Designing an antibody against a cyclic-phosphate processing receiver domain

Let's begin with a phenylalanine. It sits in a loop of our target, the cyclic-phosphate processing Receiver domain-containing protein, just beyond a helix that carries both positive and negative side chains. Facing it is an antibody Fv, made of a heavy-chain and a light-chain variable domain.

Here is the target: MTQFKLWIDDMREPPENEPKYTFDNSGWLWCRSTKEAITAIRMYDRSFNAETILIDLDHDSGTYQDEGGDYINILNWLEASGMVDTGYFFHIHSMNPVGVQNMRAIIEHNGWREVK

And here is the starting antibody: VH: QVQLVQSGAEVKKPGASVKVSCKASGYDFKRFYINWMRQAPGQGLEWMGWIDPYKGTTTYADKFQGRVTFTLDTSISTAYMELSRLRSDDTAVYYCARSRKHRIQFPYWGQGTLVTVSS VL: DVVMTQSPLSLPVTLGQPASISCRSSQSLLDGVDDSELHWYLQKPGQSPQLLIYLASYRLSGVPDRFSGSGSGTDFTLKISRVEAEDVGVYYCMQGLKSPYTFGQGTKLEIK

Predicted starting complex, target first:
Amino acid sequence: MTQFKLWIDDMREPPENEPKYTFDNSGWLWCRSTKEAITAIRMYDRSFNAETILIDLDHDSGTYQDEGGDYINILNWLEASGMVDTGYFFHIHSMNPVGVQNMRAIIEHNGWREVK
Amino acid sequence: QVQLVQSGAEVKKPGASVKVSCKASGYDFKRFYINWMRQAPGQGLEWMGWIDPYKGTTTYADKFQGRVTFTLDTSISTAYMELSRLRSDDTAVYYCARSRKHRIQFPYWGQGTLVTVSS
Amino acid sequence: DVVMTQSPLSLPVTLGQPASISCRSSQSLLDGVDDSELHWYLQKPGQSPQLLIYLASYRLSGVPDRFSGSGSGTDFTLKISRVEAEDVGVYYCMQGLKSPYTFGQGTKLEIK
């Protein structure tokens, strides 16, 4: 069983550098840009045996904005792609309250699952 | 290991119905679709439709609409295909196979169930 | 409906020689993320179909590397670099883009 875990953040390292954040000993794939995140999601999508993907997002892409914009664009792309299924789980780790509200609205509108 | 195990061969008369089971193991049953295909003797493969075990929703190929019903028993990770008003040209091997919602590709198939319709 | 057309339908091959099977679709199989929704199966005598190649060119784990797939959009090819006795059976292409999902007619590979 393949489980994908994506940490999407321009500056903050994924929690796998702190063992208390890893439940199944799987590592995080650190994506610094929207473009990198989309590439990683496409790798999950091509895997016929991968059962789950956790997409853990910041909002602001910082200096990586030229590589696909802010991370809400990942959610916009997923909405347009039709790829999201019951294996998709979302978490938002952004401290930007407007960004969180906007990203959560997309998740809720599509009936996607947000985890804590 | 992912495994799909189907019910045994059936012999039916024209006008009858048949219900084929497909028991899944080795994965979370609700995370993948169950598809049904059939193959008449010496012929190619034909997709009949799918069922989403999470939502319970179904899609049937137009050719089978009105004669086929897909159901589930999620407590035993089992999908069912029922085909009614059987004709002799429904004689075929029926297969279940697992897919994602948007990736219709079949790495795992059941062993097949021969359904023979004869008078 | 998307029509899938295979050629040849019968393919006698000398053991150890290459084989090539063509598959054409009546519509482009490119999806919204630029993958071609074209998959190849082998059905060995008396068995269920088995997936060999998915998304035109990706080999399923455990499939020998003598099998390769190529093509995009509407024209696709499955190649076997050196045919072995265990490769005998019927090869099907299948499109997974648009319901109803459809298979080619099959190509029967035999050792001559």

Every structure and binding effect we discuss comes from computation, not from measurement. Residues are numbered sequentially along each chain, rather than by an antibody convention, and our phenylalanine is the target's Phe48. Each variant makes a mutation in the working design, meaning the best design so far, and is compared with it.

1. We start with heavy-chain F32V, in CDR-H1, and predicted affinity decreases. The original ring rests against the target's Glu51, whereas the valine cannot be placed with confidence. A short, branched side chain probably cannot cover the surface that the ring reaches. We keep Phe32.

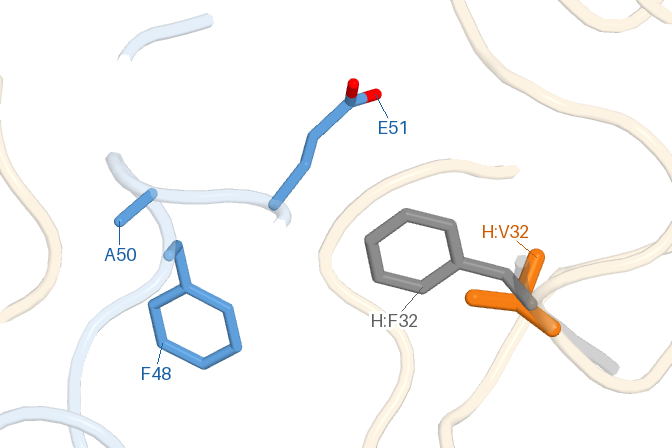
Heavy-chain F32V, with the old side chain in gray, the new one in orange, and target Phe48, Ala50 and Glu51 in blue. In every panel, a dashed line is a polar contact in that particular model; the description keeps to bonds found in a majority of the models.

2. With heavy-chain P107S, in CDR-H3, predicted affinity also decreases. Proline lies against the target's Phe48, and the serine's position is uncertain. Proline both offers a nonpolar surface to an aromatic ring and restricts the backbone of its own loop, so losing either property could be the cost. The proline stays.

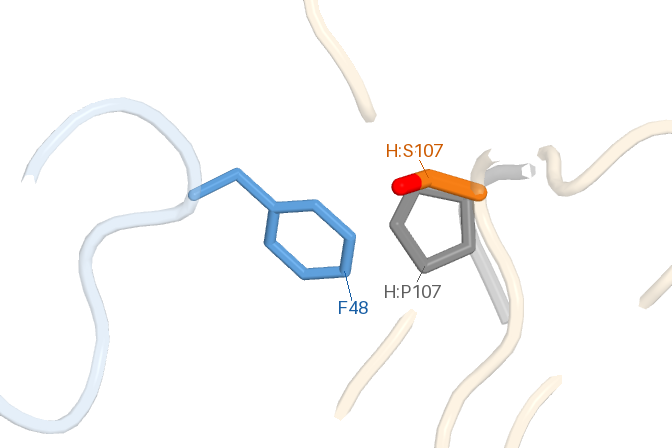
Heavy-chain P107S beside target Phe48.

3. Heavy-chain R100K, in the same loop, increases predicted affinity. Arginine forms a salt bridge with the target's Asp85 and hydrogen bonds to Tyr44 and the backbone of Ser47 and Ala50. Lysine instead bonds to the backbone of Tyr44, Asp45 and Ser47, while heavy-chain Arg98 gains a hydrogen bond to target Asn49. Helix ends often expose carbonyl oxygens, and lysine's compact charged tip may fit among them better than arginine's broad one. We carry Lys100 forward.

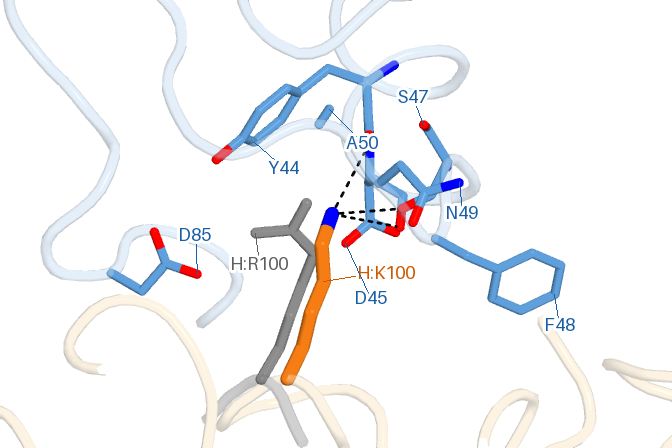
Heavy-chain R100K with target residues including Tyr44, Asp45, Ser47, Ala50 and Asp85.

4. Now to CDR-L1, where light-chain V33I leaves predicted affinity about the same. Both residues make a hydrogen bond from their backbone to the target's Arg42 and sit against Trp77 and Met83. Isoleucine also presses against Arg42 and Ser81, but the extra contact brings no evident benefit. Valine remains in the working design.

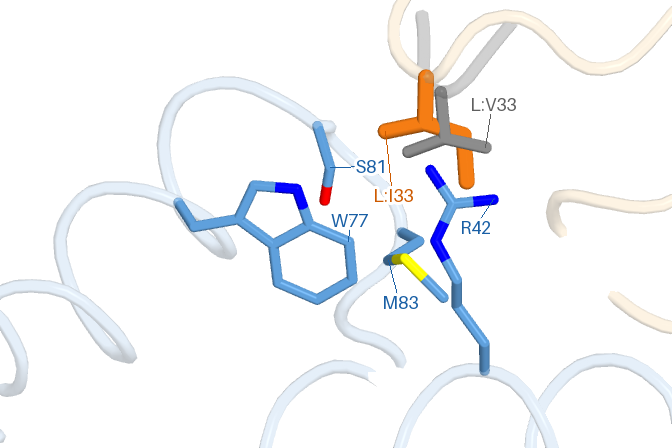
Light-chain V33I among target Arg42, Trp77, Ser81 and Met83.

5. Next is heavy-chain R31G, in CDR-H1, and predicted affinity decreases. Arginine leans on the target's Glu51 and hydrogen bonds to the backbone of Thr86, although it lies near the positive Arg113. Glycine only grazes Thr86. The neighbors shift too: heavy-chain Asp28 loses its backbone bond to Glu51, and heavy-chain Arg98 trades its bond to the Phe48 backbone for a salt bridge with Glu51. The contacts of Arg31 seem to outweigh any repulsion, and we retain it.

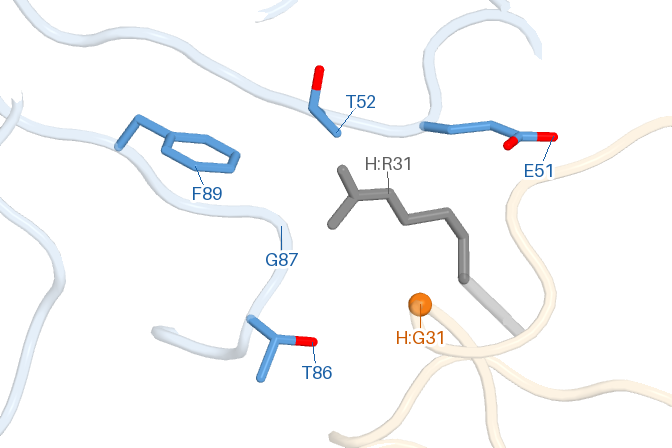
Heavy-chain R31G with target Glu51, Thr52, Thr86, Gly87 and Phe89.

6. Back in CDR-H3, heavy-chain K100I produces a large decrease in predicted affinity. Lysine donates hydrogen bonds to the target backbone at Tyr44, Asp45 and Ser47. The isoleucine side chain can donate none, and the model finds no reliable place for it. Taken together, the residues tried here suggest a need for a long side chain with a positive, hydrogen-bonding tip. Lys100 stays.

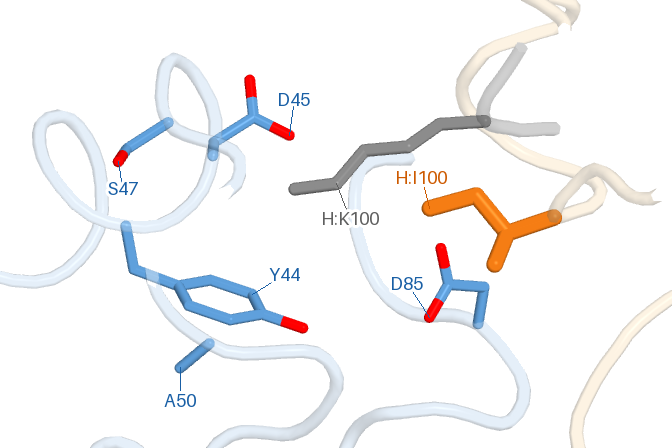
Heavy-chain K100I with target Tyr44, Asp45, Ser47, Ala50 and Asp85.

7. Light-chain L55D, in CDR-L2, makes little difference to predicted affinity. You might expect aspartate to pair with the target's Arg46, but like the leucine it only brushes that residue. An opposite charge nearby does not guarantee a salt bridge, which also depends on reach and direction. We stay with leucine.

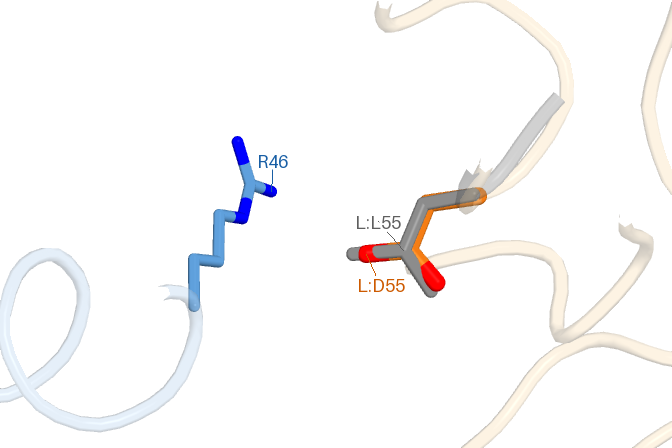
Light-chain L55D beside target Arg46.

8. When we make light-chain G32K, in CDR-L1, predicted affinity increases. Glycine has only glancing contact with the target's Ser81, and lysine just skims Ala80 and Ser81. On the heavy chain, Arg31 gains contact with target Gly87 and Asp28 is no longer near the charge of Glu51, but Arg98 loses its bond to Asn49 and Lys100 its bond to Ser47. These mixed changes do not clearly explain the gain. Lys32 joins the working design.

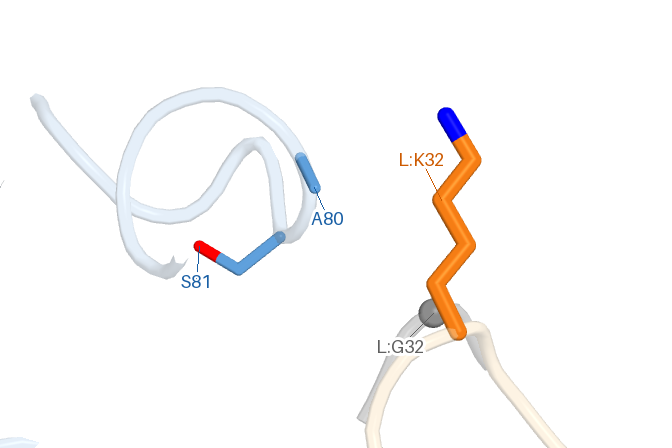
Light-chain G32K near target Ala80 and Ser81.

9. For light-chain L60F, in CDR-L2, predicted affinity is essentially unchanged. Leucine and phenylalanine each lie against the target's Phe48. Apparently either nonpolar surface serves here, and pairing one aromatic ring with another earns nothing extra. We keep Leu60.

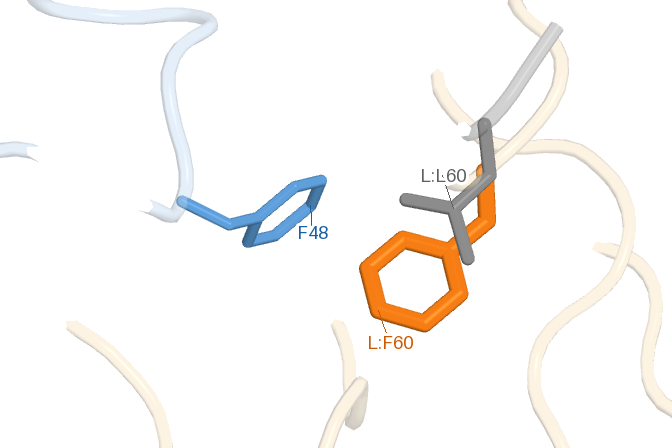
Light-chain L60F beside target Phe48.

10. We return to CDR-L1 with light-chain V33Q, which decreases predicted affinity. Glutamine preserves the backbone hydrogen bond to the target's Arg42 and the contacts with Trp77 and Met83, but loses the one that valine now makes with Ser81. Since isoleucine is tolerated, the likely problem is a polar amide against a largely nonpolar patch. Valine holds its place.

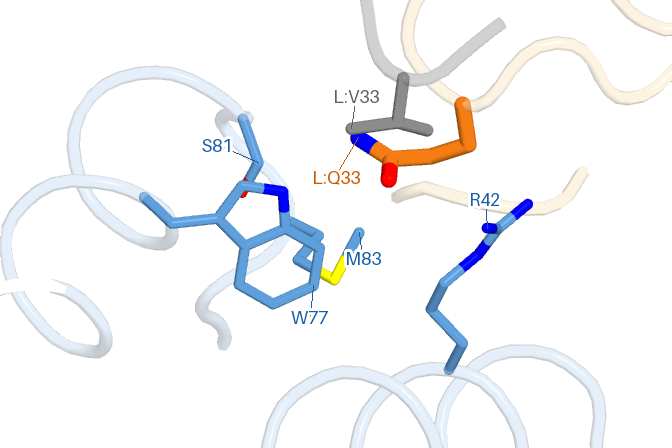
Light-chain V33Q among target Arg42, Trp77, Ser81 and Met83.

11. Heavy-chain D28T, in CDR-H1, brings an increase in predicted affinity. Aspartate hydrogen bonds to the target's Glu51 through its backbone, and threonine keeps that bond while adding one from its side chain. A neutral hydroxyl can donate to a carboxylate, which a charged aspartate cannot do, and that plausibly accounts for the gain. We carry Thr28 forward.

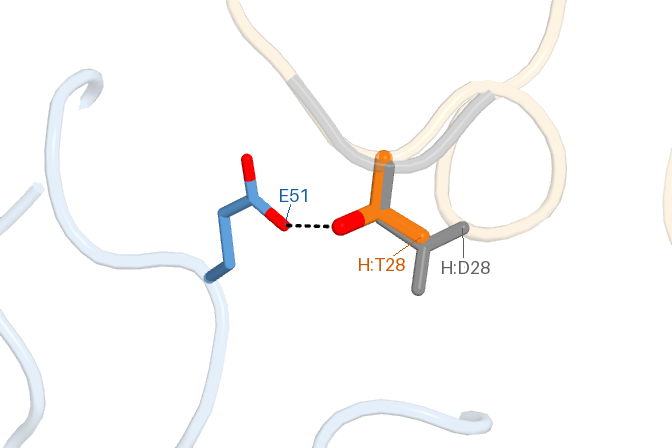
Heavy-chain D28T beside target Glu51.

12. With heavy-chain Q105I, in CDR-H3, predicted affinity holds about level. Glutamine already rests on the target's Phe48, and isoleucine does likewise. Heavy-chain Lys100 regains bonds to the backbone of target Tyr44 and Ser47, without a net benefit. This side of the ring seems to accept a polar or a nonpolar neighbor, and Gln105 remains.

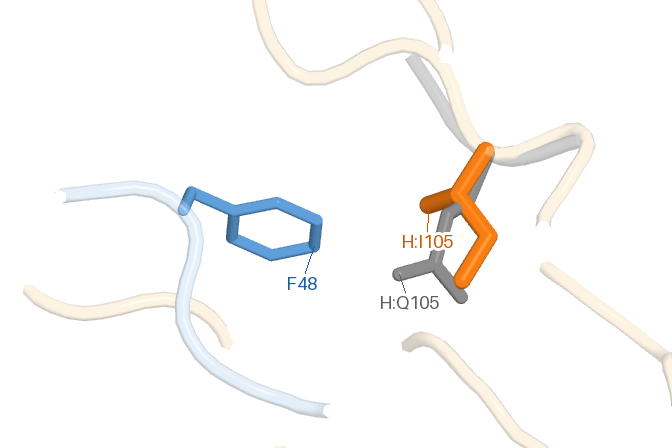
Heavy-chain Q105I beside target Phe48.

13. Light-chain Y58D, in CDR-L2, gives no appreciable change in predicted affinity. Tyrosine lies against the target's Arg46. Aspartate replaces that contact with a salt bridge, and light-chain Asp35 also pairs with Arg46. Charged groups must shed water to pair, so the new attraction may only just repay that cost and the loss of the ring. We retain tyrosine.

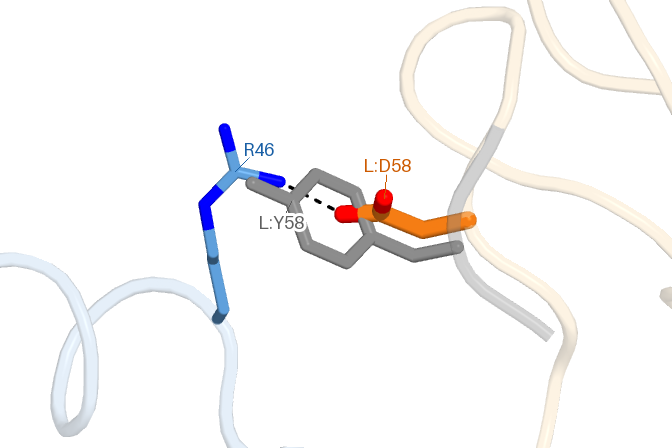
Light-chain Y58D beside target Arg46.

14. Now take light-chain V33E, in CDR-L1: predicted affinity decreases. Glutamate forms a salt bridge with the target's Arg42 and a hydrogen bond to Trp77, and still lies against Trp77 and Met83. However, valine's backbone bond to Arg42 and its contact with Ser81 are gone. As with glutamine, a polar group appears costly on this patch, even when it finds partners. Val33 stays.

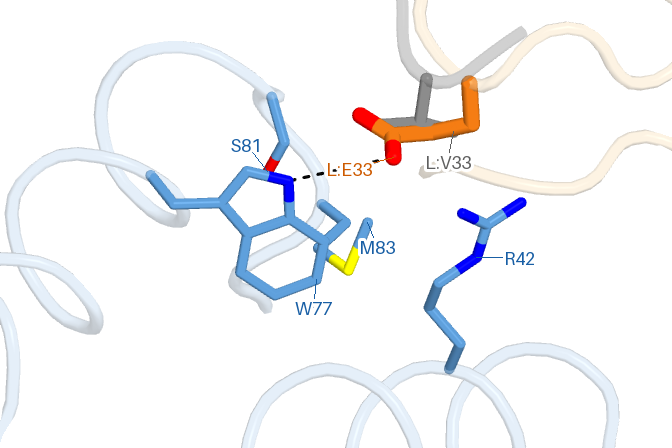
Light-chain V33E among target Arg42, Trp77, Ser81 and Met83.

15. After heavy-chain R103K, in CDR-H3, predicted affinity is much as before. Both side chains lie against the target's Asp45 and form a salt bridge with it. In contrast to position 100, the shape of the positive group seems to matter little here. The working design keeps arginine.

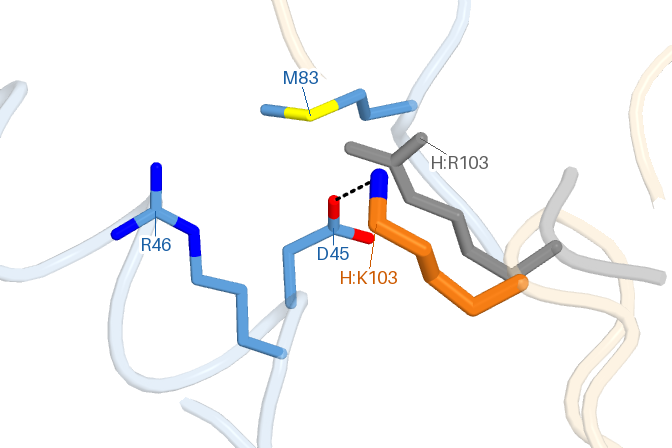
Heavy-chain R103K with target Asp45, Arg46 and Met83.

16. At the base of CDR-H3, heavy-chain R98F decreases predicted affinity. Arginine hydrogen bonds to the backbone of the target's Phe48, while the new ring makes no lasting contact with the target. Heavy-chain Lys100 and His102 gain contacts, but light-chain Val33 loses touch with target Trp77. Position 98 probably needs a hydrogen-bond donor, even though its partner is an aromatic residue. We keep Arg98.

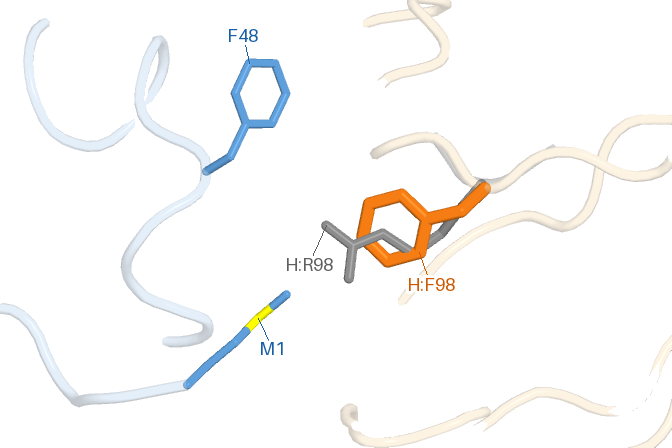
Heavy-chain R98F with target Met1 and Phe48.

17. Light-chain Y54R, in the framework next to CDR-L2, decreases predicted affinity sharply. Tyrosine sits against the target's Phe48. Arginine still touches that ring, and also contacts Arg46 and bonds to its backbone, while heavy-chain Lys100 exchanges its bond to the backbone of target Asp45 for bonds at Tyr44 and Ser47. The contacts alone do not explain so large a loss. Possibly the aromatic face is hard to replace, and a positive charge is unwelcome so near Arg46. Tyrosine stays.

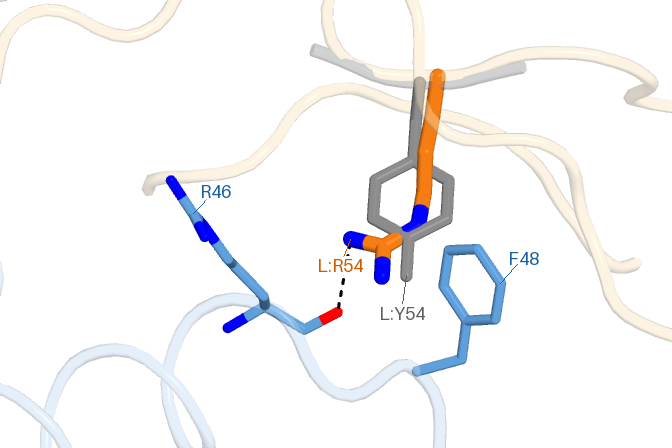
Light-chain Y54R with target Arg46 and Phe48.

The best design overall therefore carries heavy-chain D28T and R100K together with light-chain G32K. Its predicted affinity is far higher than that of the starting antibody, and its interface is modelled with moderate confidence.

Here is its sequence: VH: QVQLVQSGAEVKKPGASVKVSCKASGYTFKRFYINWMRQAPGQGLEWMGWIDPYKGTTTYADKFQGRVTFTLDTSISTAYMELSRLRSDDTAVYYCARSKKHRIQFPYWGQGTLVTVSS VL: DVVMTQSPLSLPVTLGQPASISCRSSQSLLDKVDDSELHWYLQKPGQSPQLLIYLASYRLSGVPDRFSGSGSGTDFTLKISRVEAEDVGVYYCMQGLKSPYTFGQGTKLEIK

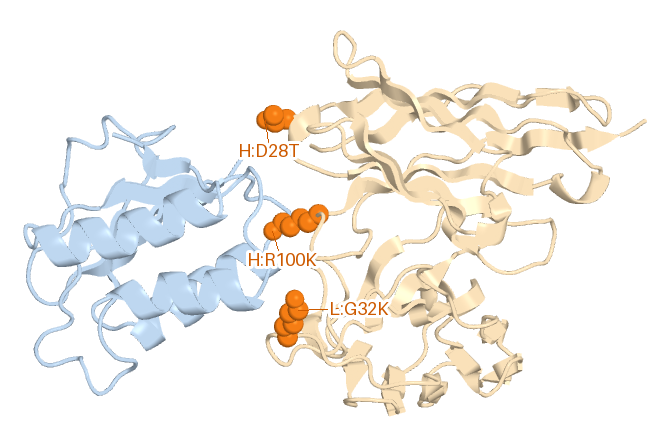
The whole final complex, with the target in pale blue, the binder in pale orange, and the side chains that differ from the start as orange spheres.

So what does this target want from a binder? Around its Phe48, the predictions favor keeping the rings of light-chain Tyr54 and heavy-chain Pro107, with more freedom at light-chain 60 and heavy-chain 105. For the target backbone from the helix end into that loop, they favor long, positive hydrogen-bond donors: arginine at heavy-chain 98, and lysine ahead of arginine at heavy-chain 100. Either of those side chains serves at heavy-chain 103, opposite target Asp45.

Around the target's Glu51, the predictions favor a hydroxyl at heavy-chain 28 and the large side chains of heavy-chain Arg31 and Phe32. Against target Trp77 and Met83, they favor a branched, nonpolar residue at light-chain 33. Lysine is preferred to glycine at light-chain 32, for reasons that remain unclear.

They disfavor replacing the donors at heavy-chain 98 and 100 with nonpolar groups, shrinking heavy-chain 31 or 32, and putting a polar side chain at light-chain 33, serine at heavy-chain 107 or arginine at light-chain 54. Nor do they reward the acidic residues introduced near the target's Arg42 and Arg46. A new salt bridge there has to be weighed against the contacts it replaces.